The target is an anti-sigma factor antagonist from Streptomycetaceae.

Target sequence: MTDSAAARFTTADRDSPAGPVVEVTGELDYDSAPGLRTVLHRALAVRPAPPKLVIDLGGLTFCDSTGLNALLQARIDAERQGTVVHLARPTPAVARVLEITGADQVFPVDPGPPAVVPDSPTT

Starting nanobody binder, numbered sequentially along its chain: QLQLVESGGGLVQAGGSLRLSCTASGSAIFMGWFRQGPGKEREFVAVIFVGSGATYYVDSVKGRFTISRDNAKNTLYLQMNSLKSEDTAVYYCAAIVDIRGIFTRYWGKGTRVTVSS

Predicted starting complex, target first:
Amino acid sequence: MTDSAAARFTTADRDSPAGPVVEVTGELDYDSAPGLRTVLHRALAVRPAPPKLVIDLGGLTFCDSTGLNALLQARIDAERQGTVVHLARPTPAVARVLEITGADQVFPVDPGPPAVVPDSPTT
Amino acid sequence: QLQLVESGGGLVQAGGSLRLSCTASGSAIFMGWFRQGPGKEREFVAVIFVGSGATYYVDSVKGRFTISRDNAKNTLYLQMNSLKSEDTAVYYCAAIVDIRGIFTRYWGKGTRVTVSS
Repeated sequence: MTDSAAARFTTADRDSPAGPVVEVTGELDYDSAPGLRTVLHRALAVRPAPPKLVIDLGGLTFCDSTGLNALLQARIDAERQGTVVHLARPTPAVARVLEITGADQVFPVDPGPPAVVPDSPTT
Repeated sequence: QLQLVESGGGLVQAGGSLRLSCTASGSAIFMGWFRQGPGKEREFVAVIFVGSGATYYVDSVKGRFTISRDNAKNTLYLQMNSLKSEDTAVYYCAAIVDIRGIFTRYWGKGTRVTVSS
């Protein structure tokens, strides 16, 4: 109802048989990107280093260039420790951002029903 | 609208080097290079985030290609070293504009690179 600021971006961490999953919901932009960078940094700091980290984009309704940069930086950080970052089930709007920028060529993008479910990708 | 003019393509022997240039008529938040090899779809090669200077490459060109930009001339470069036959493609300059999450990609007309063995 109101136009006042409400939480427009949230994350939720969970484990899966294939490794950690960070679920993101809402709008990823200049205001929310720092929070996502903190969450992803923490997920990548877990030891022993996971071979795979999934960022579940299924709830992400908006992503601008600042938001995309946060995802790309997480990829760079993960490579330093041998972790492969997967993007899962981007919404059509976010999938278009990934395609336009070429980011879909540098991240594995998991298609179809959410990869988080029953036969979660092995590490 | 936003105009992109590539140059620098040509025929080069495997192991050789080539430098592509692209001059843009306006500003963008990302600039990059894509390529389309024979019988293939257009694929990402490299991009530079104009503000921070951060760069990202497809794995197959890492260590061999370097993207850079001259801010004063609004000119994008791709230095291609240790060229291989699989680098043969039409190379397209791209400029990407983001207005509140609406991304638009503008293409140049492309410049052909042929790597002979």

All structures and outcomes here are a model's predictions, plausible but not confirmed by measurement.

What happens when a design changes isoleucine 96 to threonine and aspartate 98 to tyrosine, both in the binder's CDR3 loop?

Result: It ranks far lower, so the start remains the parent sequence. There, binder Ile96 rests against target Ile100 and Thr101, while binder Asp98 hydrogen-bonds to target Ser65. The variant cannot be placed reliably on the target, and neither replacement can be blamed alone.

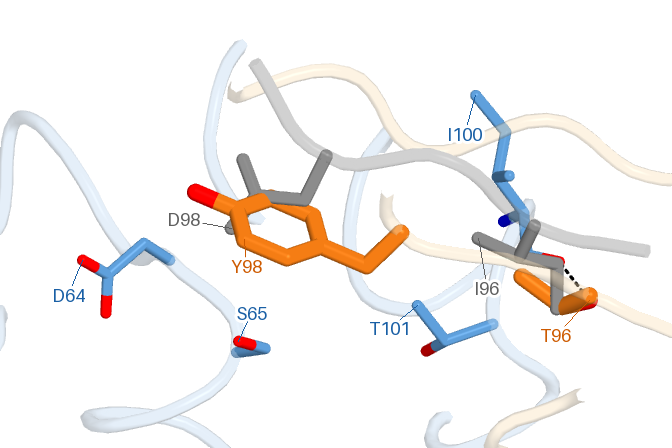
Isoleucine 96 to threonine and aspartate 98 to tyrosine, with old side chains gray, new ones orange, and target Asp64, Ser65, Ile100 and Thr101 blue. Dashes in these pictures mark polar contacts in a single prediction; some don't hold up in repeat predictions, and the text doesn't count them.

How does changing binder aspartate 98 to glutamate affect the design?

Result: Predicted binding is improved, and Glu98 joins the parent sequence. Both residues hydrogen-bond to the backbone and side chain of target Ser65, and both lie against the like-charged target Asp64. The longer side chain may reach Ser65 more comfortably, but the contacts themselves show no difference.

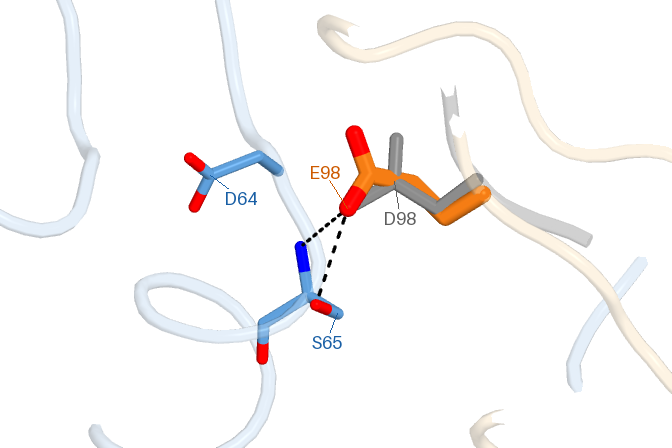
Aspartate 98 to glutamate, beside target Asp64 and Ser65.

Near the end of the binder's CDR3, what is the effect of changing arginine 105 to leucine?

Result: The replacement is predicted to diminish binding greatly. Arg105 forms a salt bridge with target Glu99 and hydrogen-bonds to the backbone of target Glu99 and Ile100. Leucine still touches Ile100 but cannot make these polar bonds, which probably explains the drop. Binder Phe103 also loses contact with target Ile100.

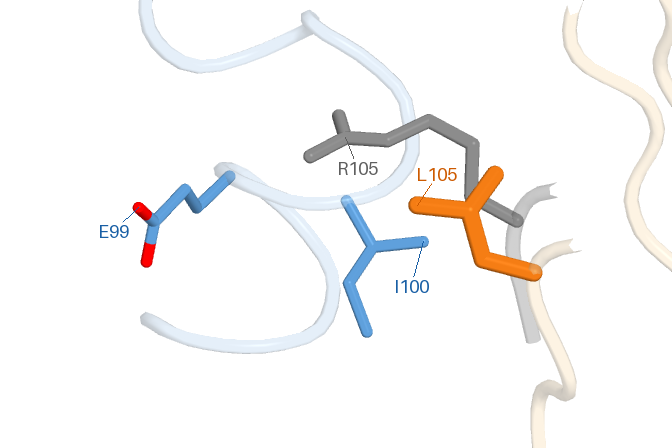
Arginine 105 to leucine, beside target Glu99 and Ile100.

How does a design fare with tyrosine 56 changed to serine, at the edge of the binder's CDR2?

Result: It ranks lower than the parent sequence. The tyrosine ring lies against Leu72 and Ile76 on a target helix, whereas serine only grazes target Arg75 and Val106. It is probably too small to cover this hydrophobic patch.

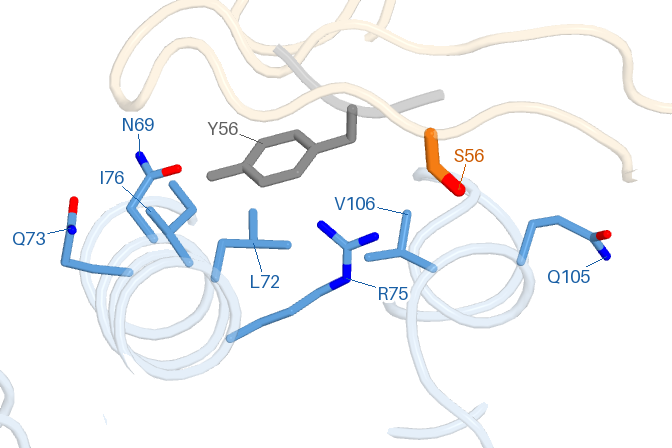
Tyrosine 56 to serine, with target Leu72, Arg75, Ile76 and Val106.

What if binder arginine 105 is changed to histidine?

Result: By the model, this design is much less likely to bind. Histidine keeps the packing and backbone hydrogen bond with target Ile100 but loses both bonds to target Glu99. Leucine loses these too, suggesting that arginine's reach and positive charge matter here.

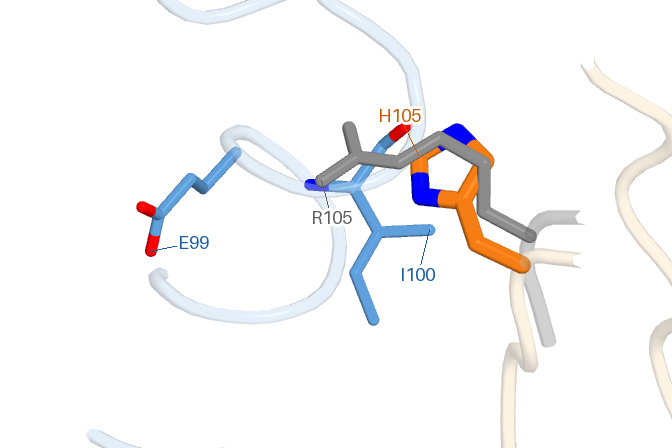
Arginine 105 to histidine, with target Glu99 and Ile100.

In the binder's CDR1, what comes of changing phenylalanine 30 to leucine?

Result: The design ranks higher, and Leu30 is carried forward. Phenylalanine contacts target Leu68 and Leu72, while leucine merely brushes Leu68. However, binder Phe49 now reaches target Leu68, and binder Tyr56 gains a hydrogen bond to the backbone of target Thr101. The smaller residue may let its neighbors settle better, although binder Ile29 eases away from target Ser65.

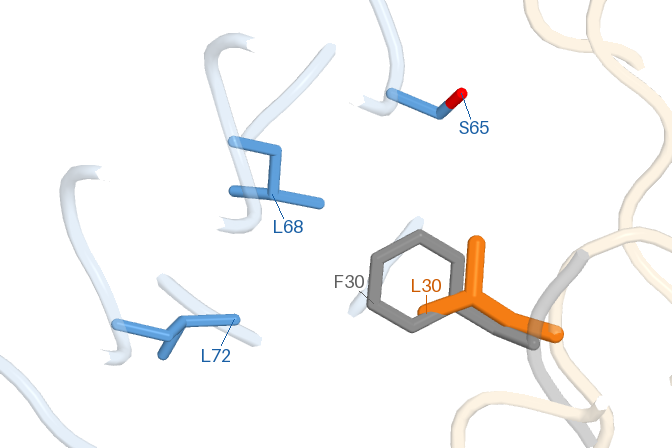
Phenylalanine 30 to leucine, near target Ser65, Leu68 and Leu72.

Where does a design rank after changing phenylalanine 49 to isoleucine in the binder's CDR2?

Result: It is inferior by the score. The ring spans target Leu68, Asn69 and Leu72, but isoleucine reaches only Leu72. Binder Leu30 gains contact with target Thr101, apparently too little to offset the reduced coverage of the helix.

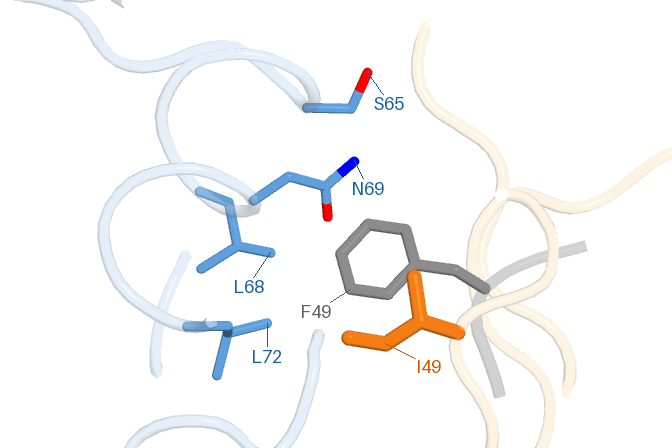
Phenylalanine 49 to isoleucine, with target Ser65, Leu68, Asn69 and Leu72.

What follows from pairing two binder replacements, tyrosine 56 to leucine and glutamate 98 to threonine?

Result: Predicted binding is sharply reduced. Leu56 still meets target Leu72 and Val106 but has no hydroxyl to bond with the backbone of target Thr101. Thr98 makes no lasting contact with the target, so the hydrogen bonds to its Ser65 disappear. Either loss could contribute.

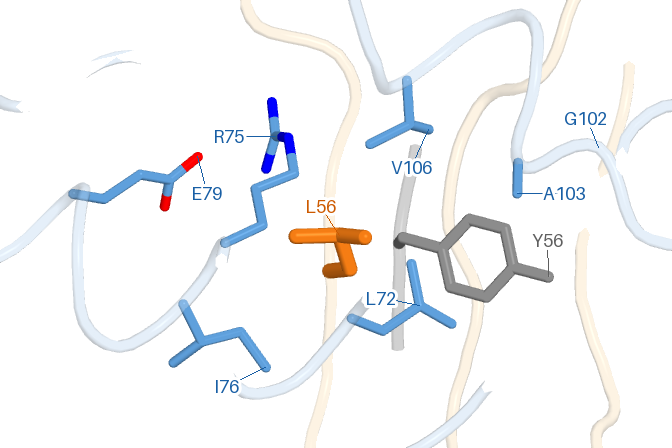
Tyrosine 56 to leucine, among target Leu72, Arg75, Ala103 and Val106.

Just before the binder's CDR2, what does changing valine 47 to glutamate do?

Result: The design ranks far below the parent sequence. Valine makes only glancing contact with target Thr101, and the glutamate variant has no dependable modelled placement. Burying a charge at the interface may be costly, though there are no new contacts to confirm this.

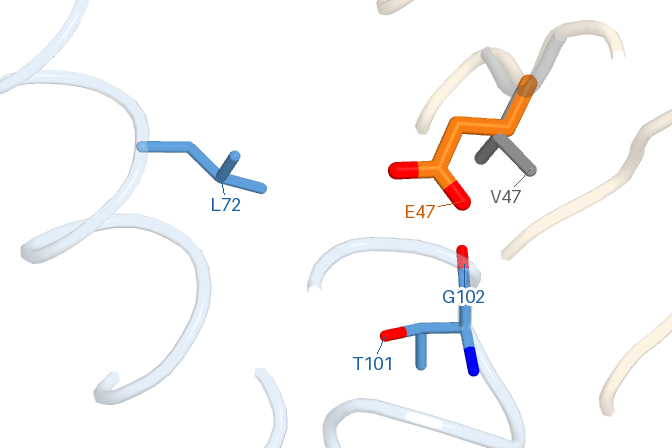
Valine 47 to glutamate, with the variant laid onto the parent's pose near target Leu72, Thr101 and Gly102.

Suppose the binder's CDR3 changes arginine 100 to tyrosine and phenylalanine 103 to valine. How does the design compare?

Result: It is far inferior by the score. Phe103 lies across target Asp64, Ser65, Val97, Ile100 and Thr101, of which valine keeps only Val97 and Ile100. Tyr100 lacks arginine's faint contact with target Phe62, and binder Phe44 parts from target Val106. Losing the Phe103 ring is a plausible cause, but this design cannot separate the replacements.

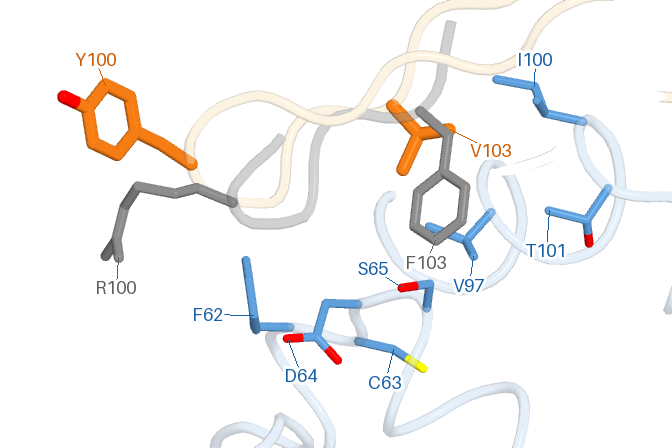
Arginine 100 to tyrosine and phenylalanine 103 to valine, with target Phe62, Asp64, Ser65, Val97, Ile100 and Thr101.

What is predicted for changing binder glutamate 98 to asparagine?

Result: The design is much less likely to bind, by the model. Asparagine removes the like-charge pairing with target Asp64, but also loses the hydrogen bonds to target Ser65. Aspartate and glutamate both make those bonds, so a carboxylate facing Ser65 seems worth the nearby repulsion.

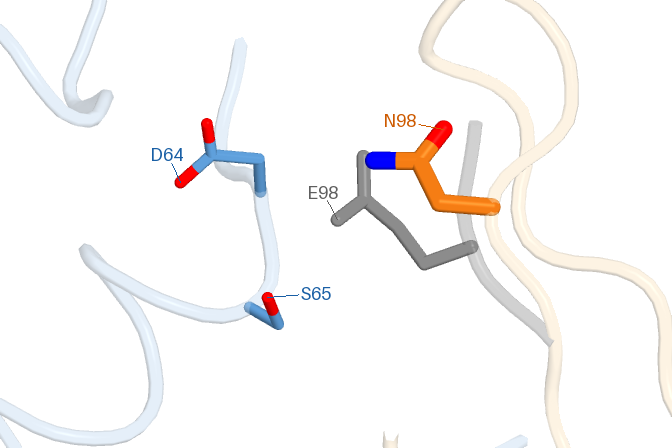
Glutamate 98 to asparagine, next to target Asp64 and Ser65.

How do tyrosine 56 to phenylalanine and arginine 100 to glutamate act together in the binder?

Result: The pair is predicted to diminish binding substantially. Phe56 stays against target Leu72 and Val106 but loses the hydrogen bond to target Thr101. Glu100, like arginine, only skims target Phe62. Elsewhere, the salt bridge from binder Lys62 to target Glu79 is among the contacts lost. The missing hydroxyl, the charge reversal or both may be responsible.

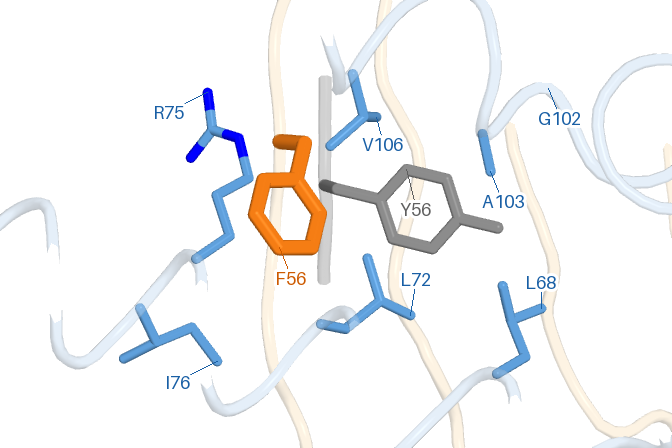
Tyrosine 56 to phenylalanine, with target Leu72, Arg75, Ile76 and Val106.

What happens on changing binder isoleucine 96 to valine?

Result: The design ranks far lower. Valine touches the same target residues, Ile100 and Thr101, yet binder Tyr56 loses its hydrogen bond to target Thr101 and binder Phe49 leaves target Asn69. Binder Ile29 and Leu30 gain contacts, so the shorter side chain may shift how the whole binder sits.

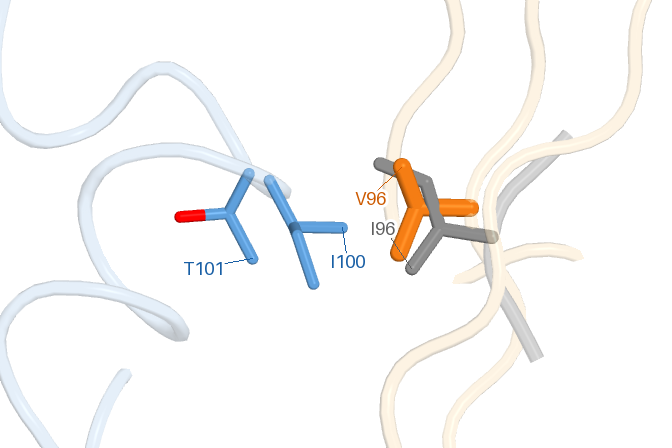
Isoleucine 96 to valine, beside target Ile100 and Thr101.

In the middle of the binder's CDR3, what is the effect of changing glycine 101 to valine?

Result: Predicted binding is greatly reduced. Glycine sits lightly against target Phe62, Cys63, Asp64 and Val97, whereas valine presses on Phe62 alone. A branched side chain may hold the binder's loop away from the target or disfavor a turn that glycine allows.

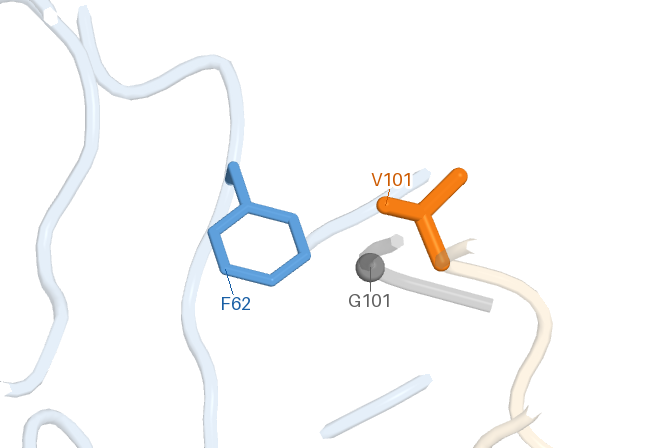
Glycine 101 to valine near target Phe62, with the old binder laid onto the new pose.

How does the design respond to changing binder phenylalanine 103 to isoleucine?

Result: It ranks lower. Isoleucine keeps target Asp64 and Val97 but gives up Ser65, Ile100 and Thr101, and binder Glu98 no longer rests against target Asp64. Like valine, isoleucine appears too small to bridge this surface.

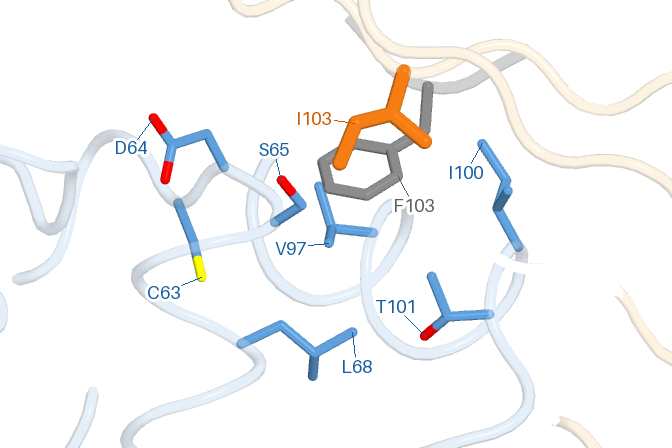
Phenylalanine 103 to isoleucine, among target Asp64, Ser65, Val97, Ile100 and Thr101.

What comes of changing isoleucine 29 to threonine in the binder's CDR1 and glycine 51 to serine in its CDR2?

Result: Together they are predicted to boost binding, and both are kept. Binder residue 29 only grazes target Ser65 in either form, and residue 51 has no persistent target contact. The contacts do not explain the gain, and neither replacement can be credited alone.

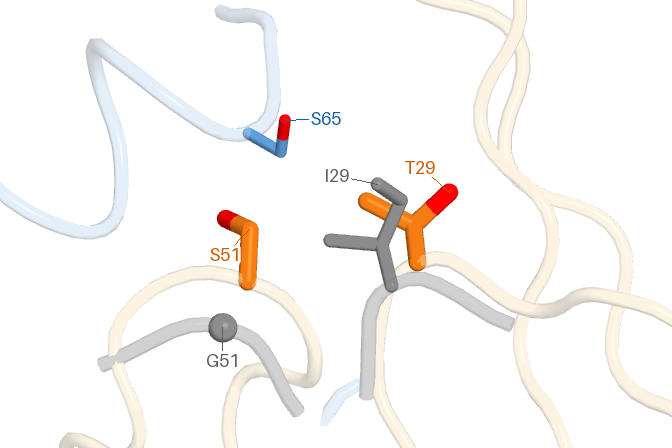
Isoleucine 29 to threonine and glycine 51 to serine, with target Ser65.

This last design is the best overall, ranking far higher than the start with a confidently predicted interface. It carries isoleucine 29 to threonine, phenylalanine 30 to leucine, glycine 51 to serine and aspartate 98 to glutamate.

Final sequence: QLQLVESGGGLVQAGGSLRLSCTASGSATLMGWFRQGPGKEREFVAVIFVSSGATYYVDSVKGRFTISRDNAKNTLYLQMNSLKSEDTAVYYCAAIVEIRGIFTRYWGKGTRVTVSS

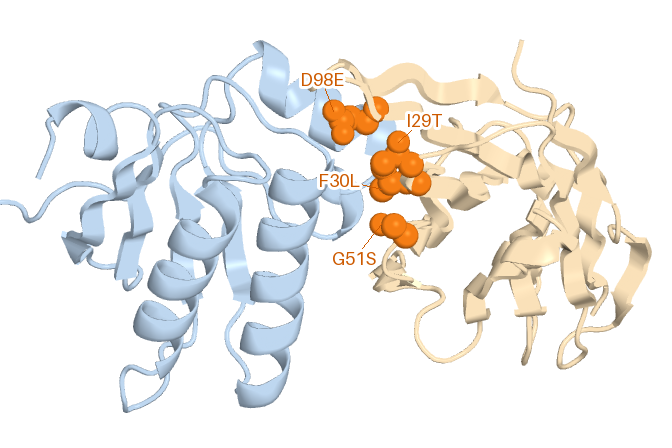
The whole final complex, with the target pale blue, the binder pale orange and side chains that differ from the start as orange spheres.

The predictions favor a binder that covers the target's hydrophobic helical surface and adds well-placed polar bonds. Binder Phe49 and Tyr56 supply rings around target Leu72, binder Phe103 bridges from target Asp64 to Thr101, and binder Ile96 fits against target Ile100 and Thr101. The favored polar anchors are binder Glu98 for target Ser65 and binder Arg105 for target Glu99 and the adjoining backbone. Binder Phe44 adds packing, and binder Asp59 and Lys62 form salt bridges with target Arg75 and Glu79, though no design varies these positions.

The predictions also favor leucine over phenylalanine at binder position 30, and Thr29 with Ser51 as a pair. In the binder, they disfavor shrinking the rings at 49, 56 or 103, shortening Ile96, removing the carboxylate at 98 or the arginine at 105, putting glutamate at 47, and trading Gly101 for bulkier valine.